# Side-chain swaps in a minibinder against NATD1

The target was protein NATD1 from Teleostei.

Target sequence: ETARIKTMRPSSLVTSPPDSRPAVVMAQAAQMNVLDINTPLRVEHDKKRRQFNIRLNGSHDRAVLLYEYVGKKTVDLQHTEVPEAYRGREIAKHLAKAAMDFVVEEDLKAHLTCWYIQKYVKENPHPHYLEHILH

Starting binder sequence: PIDYEAVLRSPAFFRRELPRIARRAEEEGRSLETAIMRFILALFSRRRLDAWLRSQGIPLDFDNERDIRIFIRHKRRFKRRMIRRFQEAIAQ

A model of the two together, with the target as the first chain:
């Protein structure tokens, strides 16, 4: 569930990903961001920190999805965040996919606290994801 | 364990923490909303909230799905209350 600051929406942490804007906008961001559309996004799973992350600008900018075990075979998918400069590039869905694939592969139950993960599953209602969701 | 009810009753806590959270958010290139959520999630980690629930006479078995739902319900309620307090602090 998202934080509400004044009139914040339930989809708090993951604002709309930066859209597919014209190449001019991409060029303007190029000096500050080494990540471009031709670089494959690599989702890393840090099991010790209980997070998935994507390095976006060398080692400095990361998109992350945080989770916590709330049972031996149950996780709470808690929080997804993408730095503002990288929104609109469909970054968060790669984190959500990795998290759900992890849940399925490890035969876990998942509670979806994060609004973006709820949205992702609604948009991708694969039976193998749905059977692993703790209601 | 952390006394979450005492925290929620203390406007000074939120006035003190909000500028610290905002500075970290700026330093890390994050929105204030995201930074507040990270702060709340750390405050209500499983270990911390479980310890508090035990101190309130609510021991939970995390191998039991019903008990996991009870835990999540408490966490969601506290999270909502924390968000409201930060919203009040921002409005000032």
């Amino acid at each position: 569930e998202t934080a509400r600051i004044k009139t914040m929406r339930p989809s708090s942490l993951v604002t709309s990903p930066p859209d597919s804007r014209p190449a001019v906008v991409m060029a303007q961001a190029a000096q500050m961001n080494v990540l471009d559309i031709n670089t494959p996004l690599r989702v890393e799973h840090d099991k010790k920190r209980r997070q998935f992350n994507i390095r976006l600008n060398g080692s400095h900018d990361r998109a992350v999805l945080l989770y916590e075990y709330v049972g031996k075979k149950t996780v709470d998918l808690q929080h997804t965040e993408v730095p503002e400069a990288y929104r609109g590039r469909e970054i968060a869905k790669h984190l959500a996919k990795a998290a759900m694939d992890f849940v399925v592969e490890e035969d876990l139950k998942a509670h979806l606290t994060c609004w973006y993960i709820q949205k992702y599953v609604k948009e991708n209602p694969h039976p193998h994801y749905l059977e692993h969701i703790l209601h | 364990p952390i006394d979450y009810e005492a925290v929620l009753r203390s406007p000074a806590f939120f006035r003190r923490e909000l500028p610290r959270i905002a500075r970290r958010a700026e330093e890390e290139g994050r929105s204030l909303e995201t930074a507040i959520m990270r702060f709340i999630l750390a405050l209500f980690s499983r270990r911390r909230l479980d310890a508090w629930l035990r101190s309130q006479g609510i021991p939970l078995d995390f191998d039991n799905e019903r008990d996991i739902r009870i835990f999540i319900r408490h966490k969601r309620r506290f999270k909502r209350r924390m968000i409201r307090r930060f919203q009040e602090a921002i409005a000032q």

All structures and binding changes described here were predicted by a computational model of each variant's interface, and none was measured.

## 1. R69→A

The first candidate, R69→A, was predicted to bind far better than the starting design. In binder helix 5, R69 had hydrogen-bonded to the backbone of target H135, whereas alanine only grazed target H111. Elsewhere, binder R46 gained packing against target V70, and binder I72 against target D76. Removing the long side chain may have let the surrounding surface fit more closely, outweighing the lost hydrogen bond. This candidate became the parent.

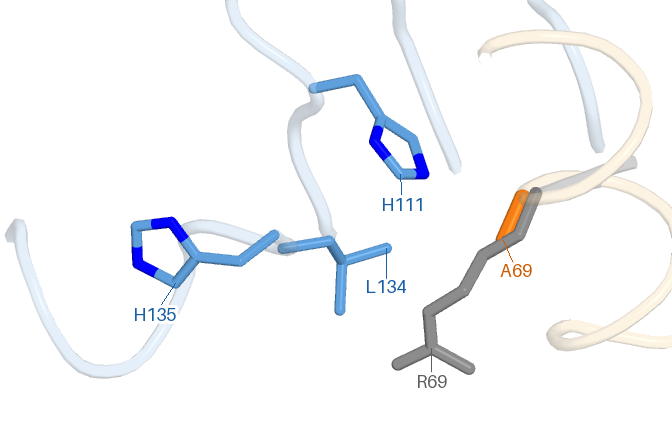
R69→A, with the old side chain in gray, the new one in orange, and target H111, L134 and H135 in blue. The close-ups each come from a single predicted structure, whose polar contacts are dashed; some don't hold up in repeat predictions, and the text doesn't count them.

## 2. R38→Y

Swapping R38→Y in helix 3 was predicted to impair binding. Arginine had formed a salt bridge with target E81, while tyrosine lay against target L66. Binder I72 gained contact with target V70, but binder R46 lost it, and binder E65 left target L134. The aromatic packing apparently could not replace the charge pair, and the parent was kept.

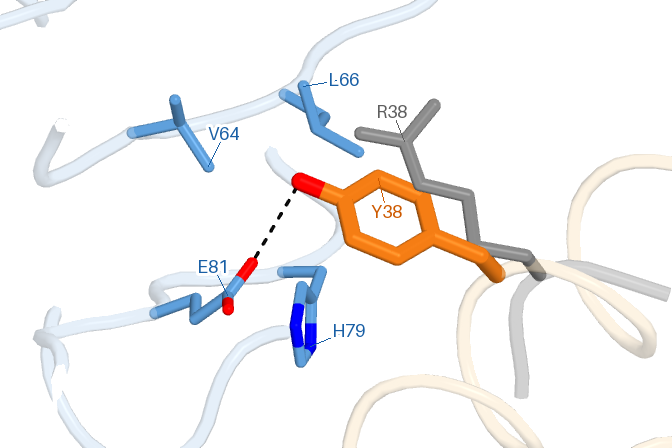
R38→Y beside target V64, L66, H79 and E81.

## 3. I36→E/R38→P/I72→M

With I36→E/R38→P/I72→M, predicted affinity fell sharply. In helix 3, position 36 lost its packing against target M8, and position 38 lost its salt bridge to target E81. In helix 5, M72 still met target D76 and H111 and also reached V70. The binder shifted, separating its E33 from target M8 and its E65 from target L134. Proline tends to disrupt helices and was a plausible cause, but the combination did not isolate it. None of these swaps was retained.

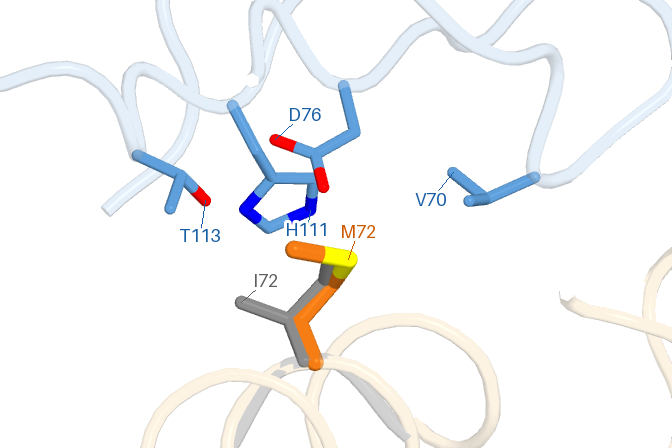
I72→M among target V70, D76, H111 and T113.

## 4. Q87→E

The Q87→E candidate was predicted to bind worse than the parent. This helix 5 glutamine had hydrogen-bonded to the backbone of target R4; glutamate instead packed against that arginine and formed a salt bridge with it. An amide can donate a hydrogen bond where a carboxylate cannot, so in this parent the backbone contact may have been worth more than the charge pair. Glutamine stayed.

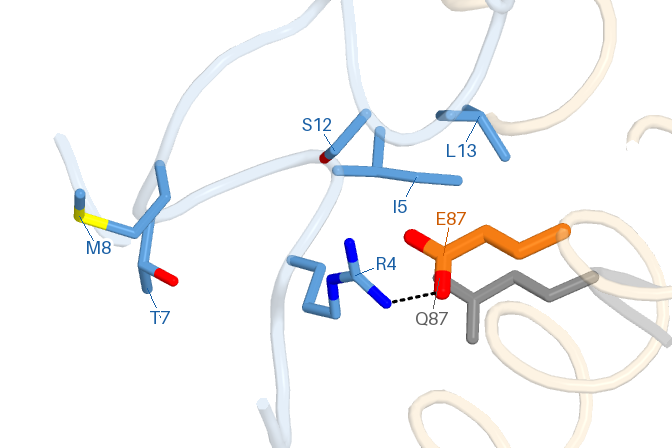
Q87→E with target R4, I5, T7, M8, S12 and L13.

## 5. I36→M

I36→M left predicted affinity about the same. Isoleucine in helix 3 had rested against target M8, and methionine found no consistent partner on the target. That hydrophobic contact therefore seemed to contribute little, and the parent was unchanged.

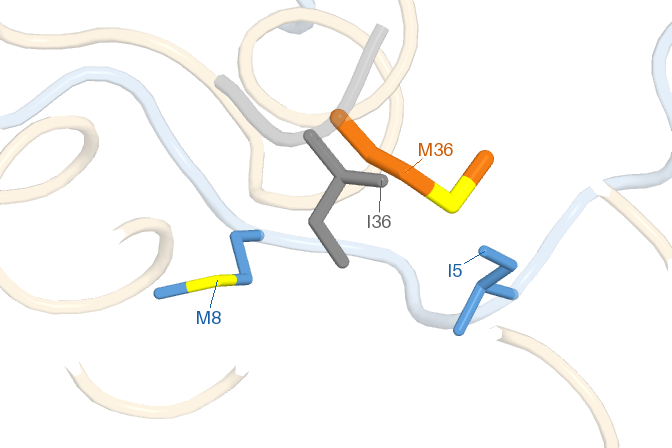
I36→M near target I5 and M8.

## 6. F71→L

Predicted affinity fell with F71→L in helix 5. Both side chains touched target V70, but with leucine the binder changed position. Its R30 and R38 lost their salt bridges to target E81, and its T34 lost packing there. Binder E33 instead came up against the like-charged E81 and paired with target R87. The larger aromatic ring may have held the binder in an orientation that supported helix 3's contacts. The swap was dropped.

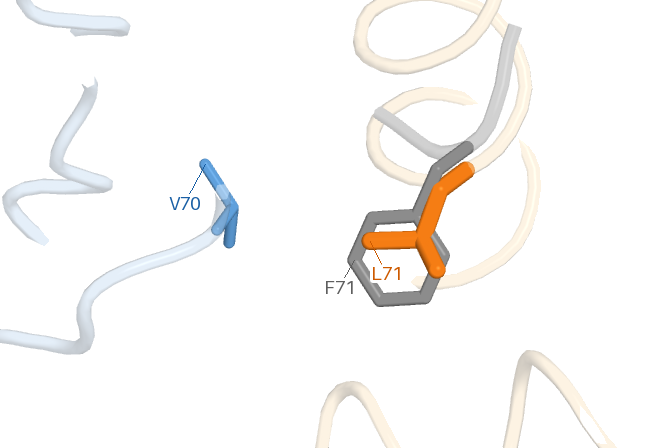
F71→L beside target V70.

## 7. E65→R

The charge reversal E65→R was predicted to make little difference to binding. Glutamate in helix 5 had packed against target L134, while arginine lay against target K109, bringing positive charges together. Binder E33 also lost contact with target M8. These seemingly unfavorable changes did not explain the neutral result. The parent kept E65.

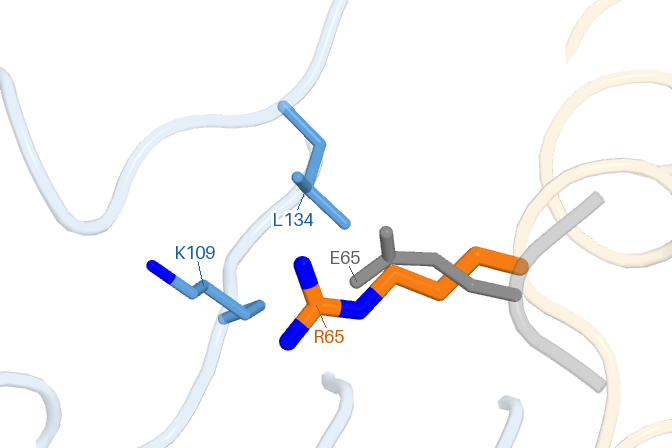
E65→R with target K109 and L134.

## 8. E33→K

A candidate carrying E33→K was predicted to bind about as well as the parent. The helix 3 glutamate had touched target M8, whereas lysine made no lasting contact. As at binder position 36, this contact with M8 appeared dispensable. The swap was not carried forward.

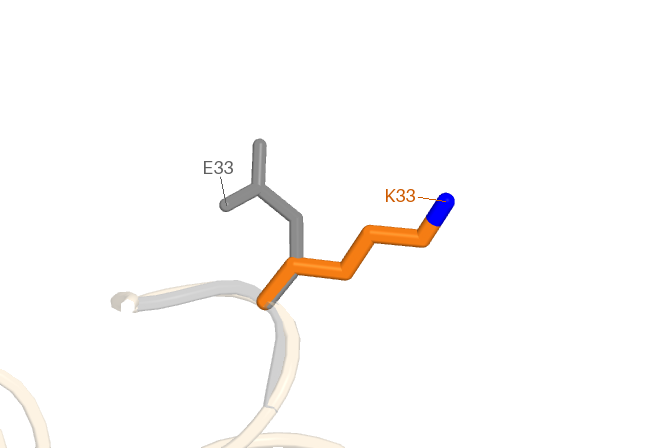
E33→K, with the old binder overlaid on the new pose and no target residue near enough to draw.

## 9. R80→A

After R80→A in helix 5, predicted binding was essentially unchanged. Arginine had lain against target R4, and alanine had no regular contact with the target. Packing between two positively charged side chains may have offered little net benefit to begin with. The parent remained as it was.

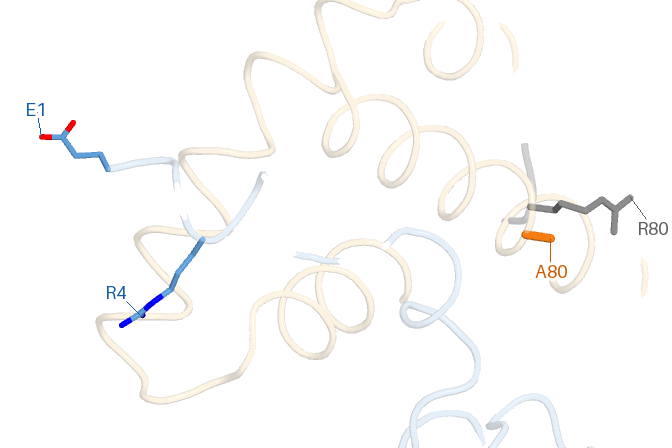
R80→A near target E1 and R4.

## 10. T34→D/F44→L/R76→Q

Together, T34→D/F44→L/R76→Q were predicted to improve binding. In helix 3, T34 had packed against target E81. Aspartate kept that contact despite the like charge, added packing against target H79 and formed a salt bridge with target R87. Neither residue at binder position 44, in the same helix, engaged the target consistently. In helix 5, Q76 preserved contact with target T113 but lost arginine's hydrogen bond to the backbone of target L112. Binder R38 also gained packing against target L66.

The added helix 3 contacts offered a plausible explanation, although no swap was tested alone. This candidate became the parent, carrying all three swaps alongside R69→A.

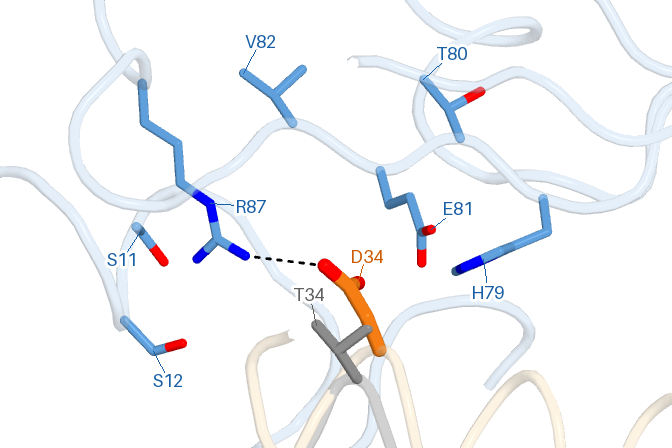
T34→D among target S11, S12, H79, T80, E81, V82 and R87.

## 11. R80→K

Predicted affinity held steady with R80→K. In the new parent, this helix 5 arginine had no persistent target contact. Lysine reached target S11, and binder Q87 gained a hydrogen bond to the backbone of target M8. Taken with the alanine result, this suggested that position 80 mattered little to the interface. Arginine was retained.

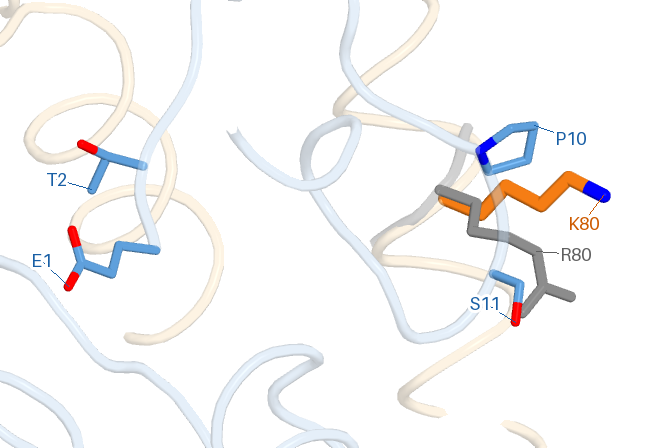
R80→K with target E1, T2, P10 and S11.

## 12. D34→S/Q76→M/Q87→E

The combination D34→S/Q76→M/Q87→E was predicted to bind much like the parent. Serine in helix 3 still touched target E81, giving up the contacts with target H79 and R87 but also removing the like-charge pairing. In helix 5, methionine met target T113 as glutamine had. Binder Q87 had packed against target I5 and hydrogen-bonded to its backbone, while glutamate merely brushed it. Binder I83 also lost contact with target M8.

Q87→E alone had lowered predicted affinity in the earlier parent, so either its companions compensated or its cost depended on the background. The parent was kept.

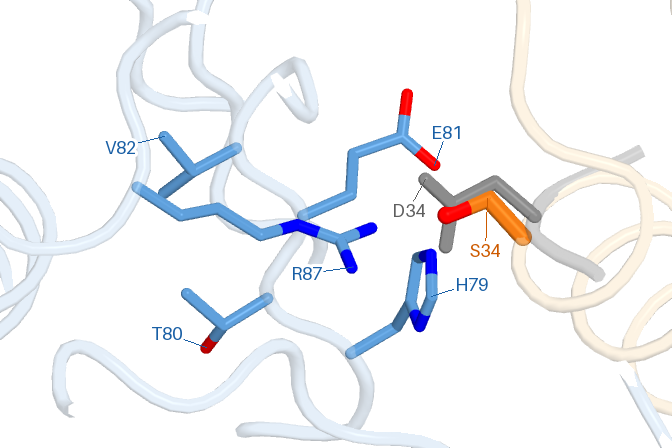
D34→S beside target H79, T80, E81, V82 and R87.

## 13. F62→L

The loop swap F62→L had no appreciable effect on predicted binding. Both residues only skimmed target V70, G71 and K72, which suggested that the ring was unnecessary at this edge of the interface. Binder E33 and M37 gained packing against target L13, and binder I72 against target V70, without evident benefit. The swap was not adopted.

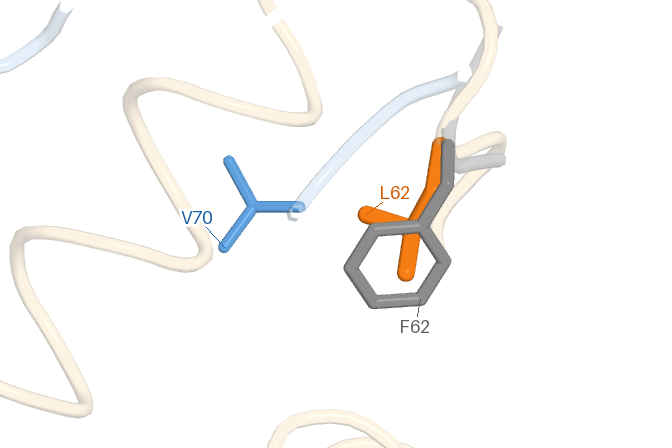
F62→L near target V70.

## 14. L41→V

Shortening a helix 3 side chain with L41→V left predicted affinity roughly level. Leucine had spanned target Q78 and H79, whereas valine reached only Q78. Binder D34 also lost its packing against target H79, and binder R38 against target L66. Those contacts thus appeared inessential, a reason for caution in crediting them for candidate 10. The parent kept leucine.

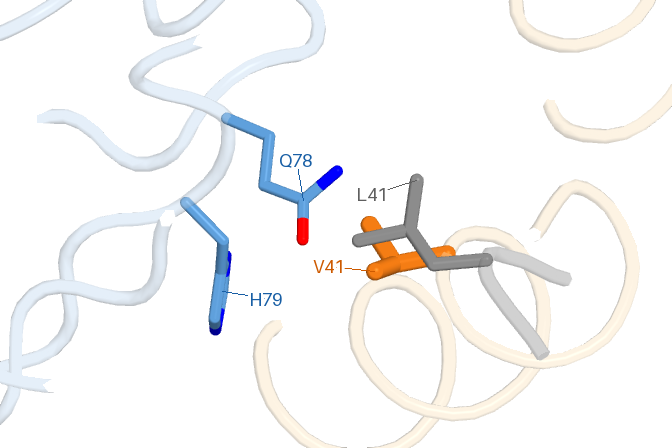
L41→V beside target Q78 and H79.

## 15. M37→T/I68→L/I72→H

M37→T/I68→L/I72→H was predicted to impair binding severely. In helix 3, M37 had packed against target M8 and H79; threonine kept H79 and hydrogen-bonded to the backbone of target L13. In helix 5, I68 had covered target V70 and T74. Leucine kept T74 but moved onto target H111 and L134, with a backbone hydrogen bond to H111. Binder position 72 also touched H111, while trading target D76 for T113.

The binder sat differently overall, and its F71 lost target V70. Weaker hydrophobic coverage of that valine may have contributed, though no single swap could be blamed. The candidate was set aside.

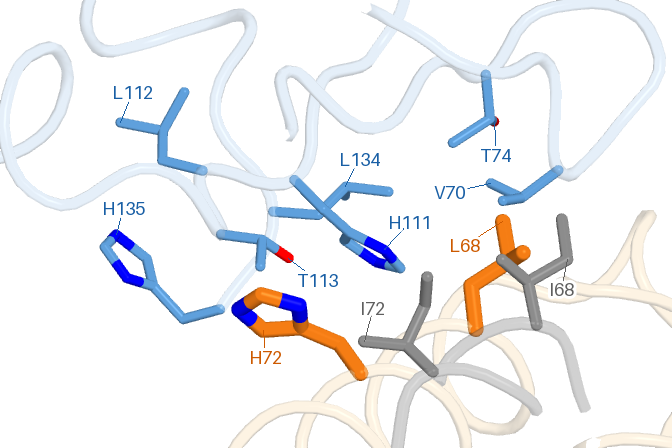
I68→L/I72→H with target V70, T74, H111, L112, T113, L134 and H135.

## 16. R38→K/I72→Y/Q87→W

Predicted affinity dropped steeply with R38→K/I72→Y/Q87→W. In the parent, R38 of helix 3 had engaged target L66 and E81. In helix 5, I72 had met target D76 and H111, and Q87 had contacted target I5. The candidate could not be placed reliably on the target, so its contacts could not explain the result. Crowding by the larger aromatic residues was only a possibility. The parent was retained.

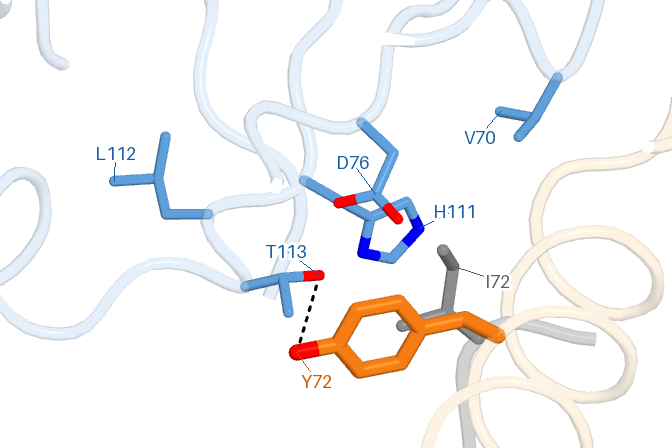
I72→Y with target V70, D76, H111, L112 and T113.

## The resulting design

Candidate 10 was the best overall. It carried T34→D/F44→L/R69→A/R76→Q and was predicted to bind far better than the starting design, with a confidently modelled interface.

Final binder sequence: PIDYEAVLRSPAFFRRELPRIARRAEEEGRSLEDAIMRFILALLSRRRLDAWLRSQGIPLDFDNERDIAIFIRHKQRFKRRMIRRFQEAIAQ

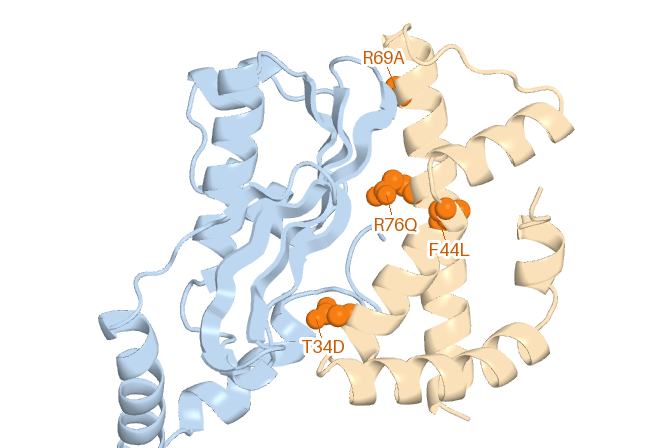
The whole final complex, with the target in pale blue, the binder in pale orange and the side chains that differ from the start as orange spheres.

## What this target wants from a binder

Along helix 5, the predictions favored hydrophobic side chains against the target's strands: binder I68 against target V70 and T74, F71 against target V70, and I72 against target D76 and H111. The clearest preferences were for small alanine over arginine at position 69 and phenylalanine over leucine at 71. Binder K75, paired with target E68 and D76, and binder R46, against target E68 and V70, were never varied. At binder position 87, the predictions leaned toward a glutamine able to hydrogen-bond to the target's N-terminal backbone.

Around helix 3, they favored positive charge facing target E81, supplied by binder R38 and the loop residue R30. Binder D34 paired with target R87, but its benefit was seen only together with L44 and Q76. Binder positions 33, 36, 41, 62, 65 and 80 tolerated the single swaps tried.

The predictions argued against giving up the R38 salt bridge, shrinking F71 or restoring arginine at 69. They also suggested caution with proline in helix 3 and with replacing I72, although both were tested only alongside other swaps.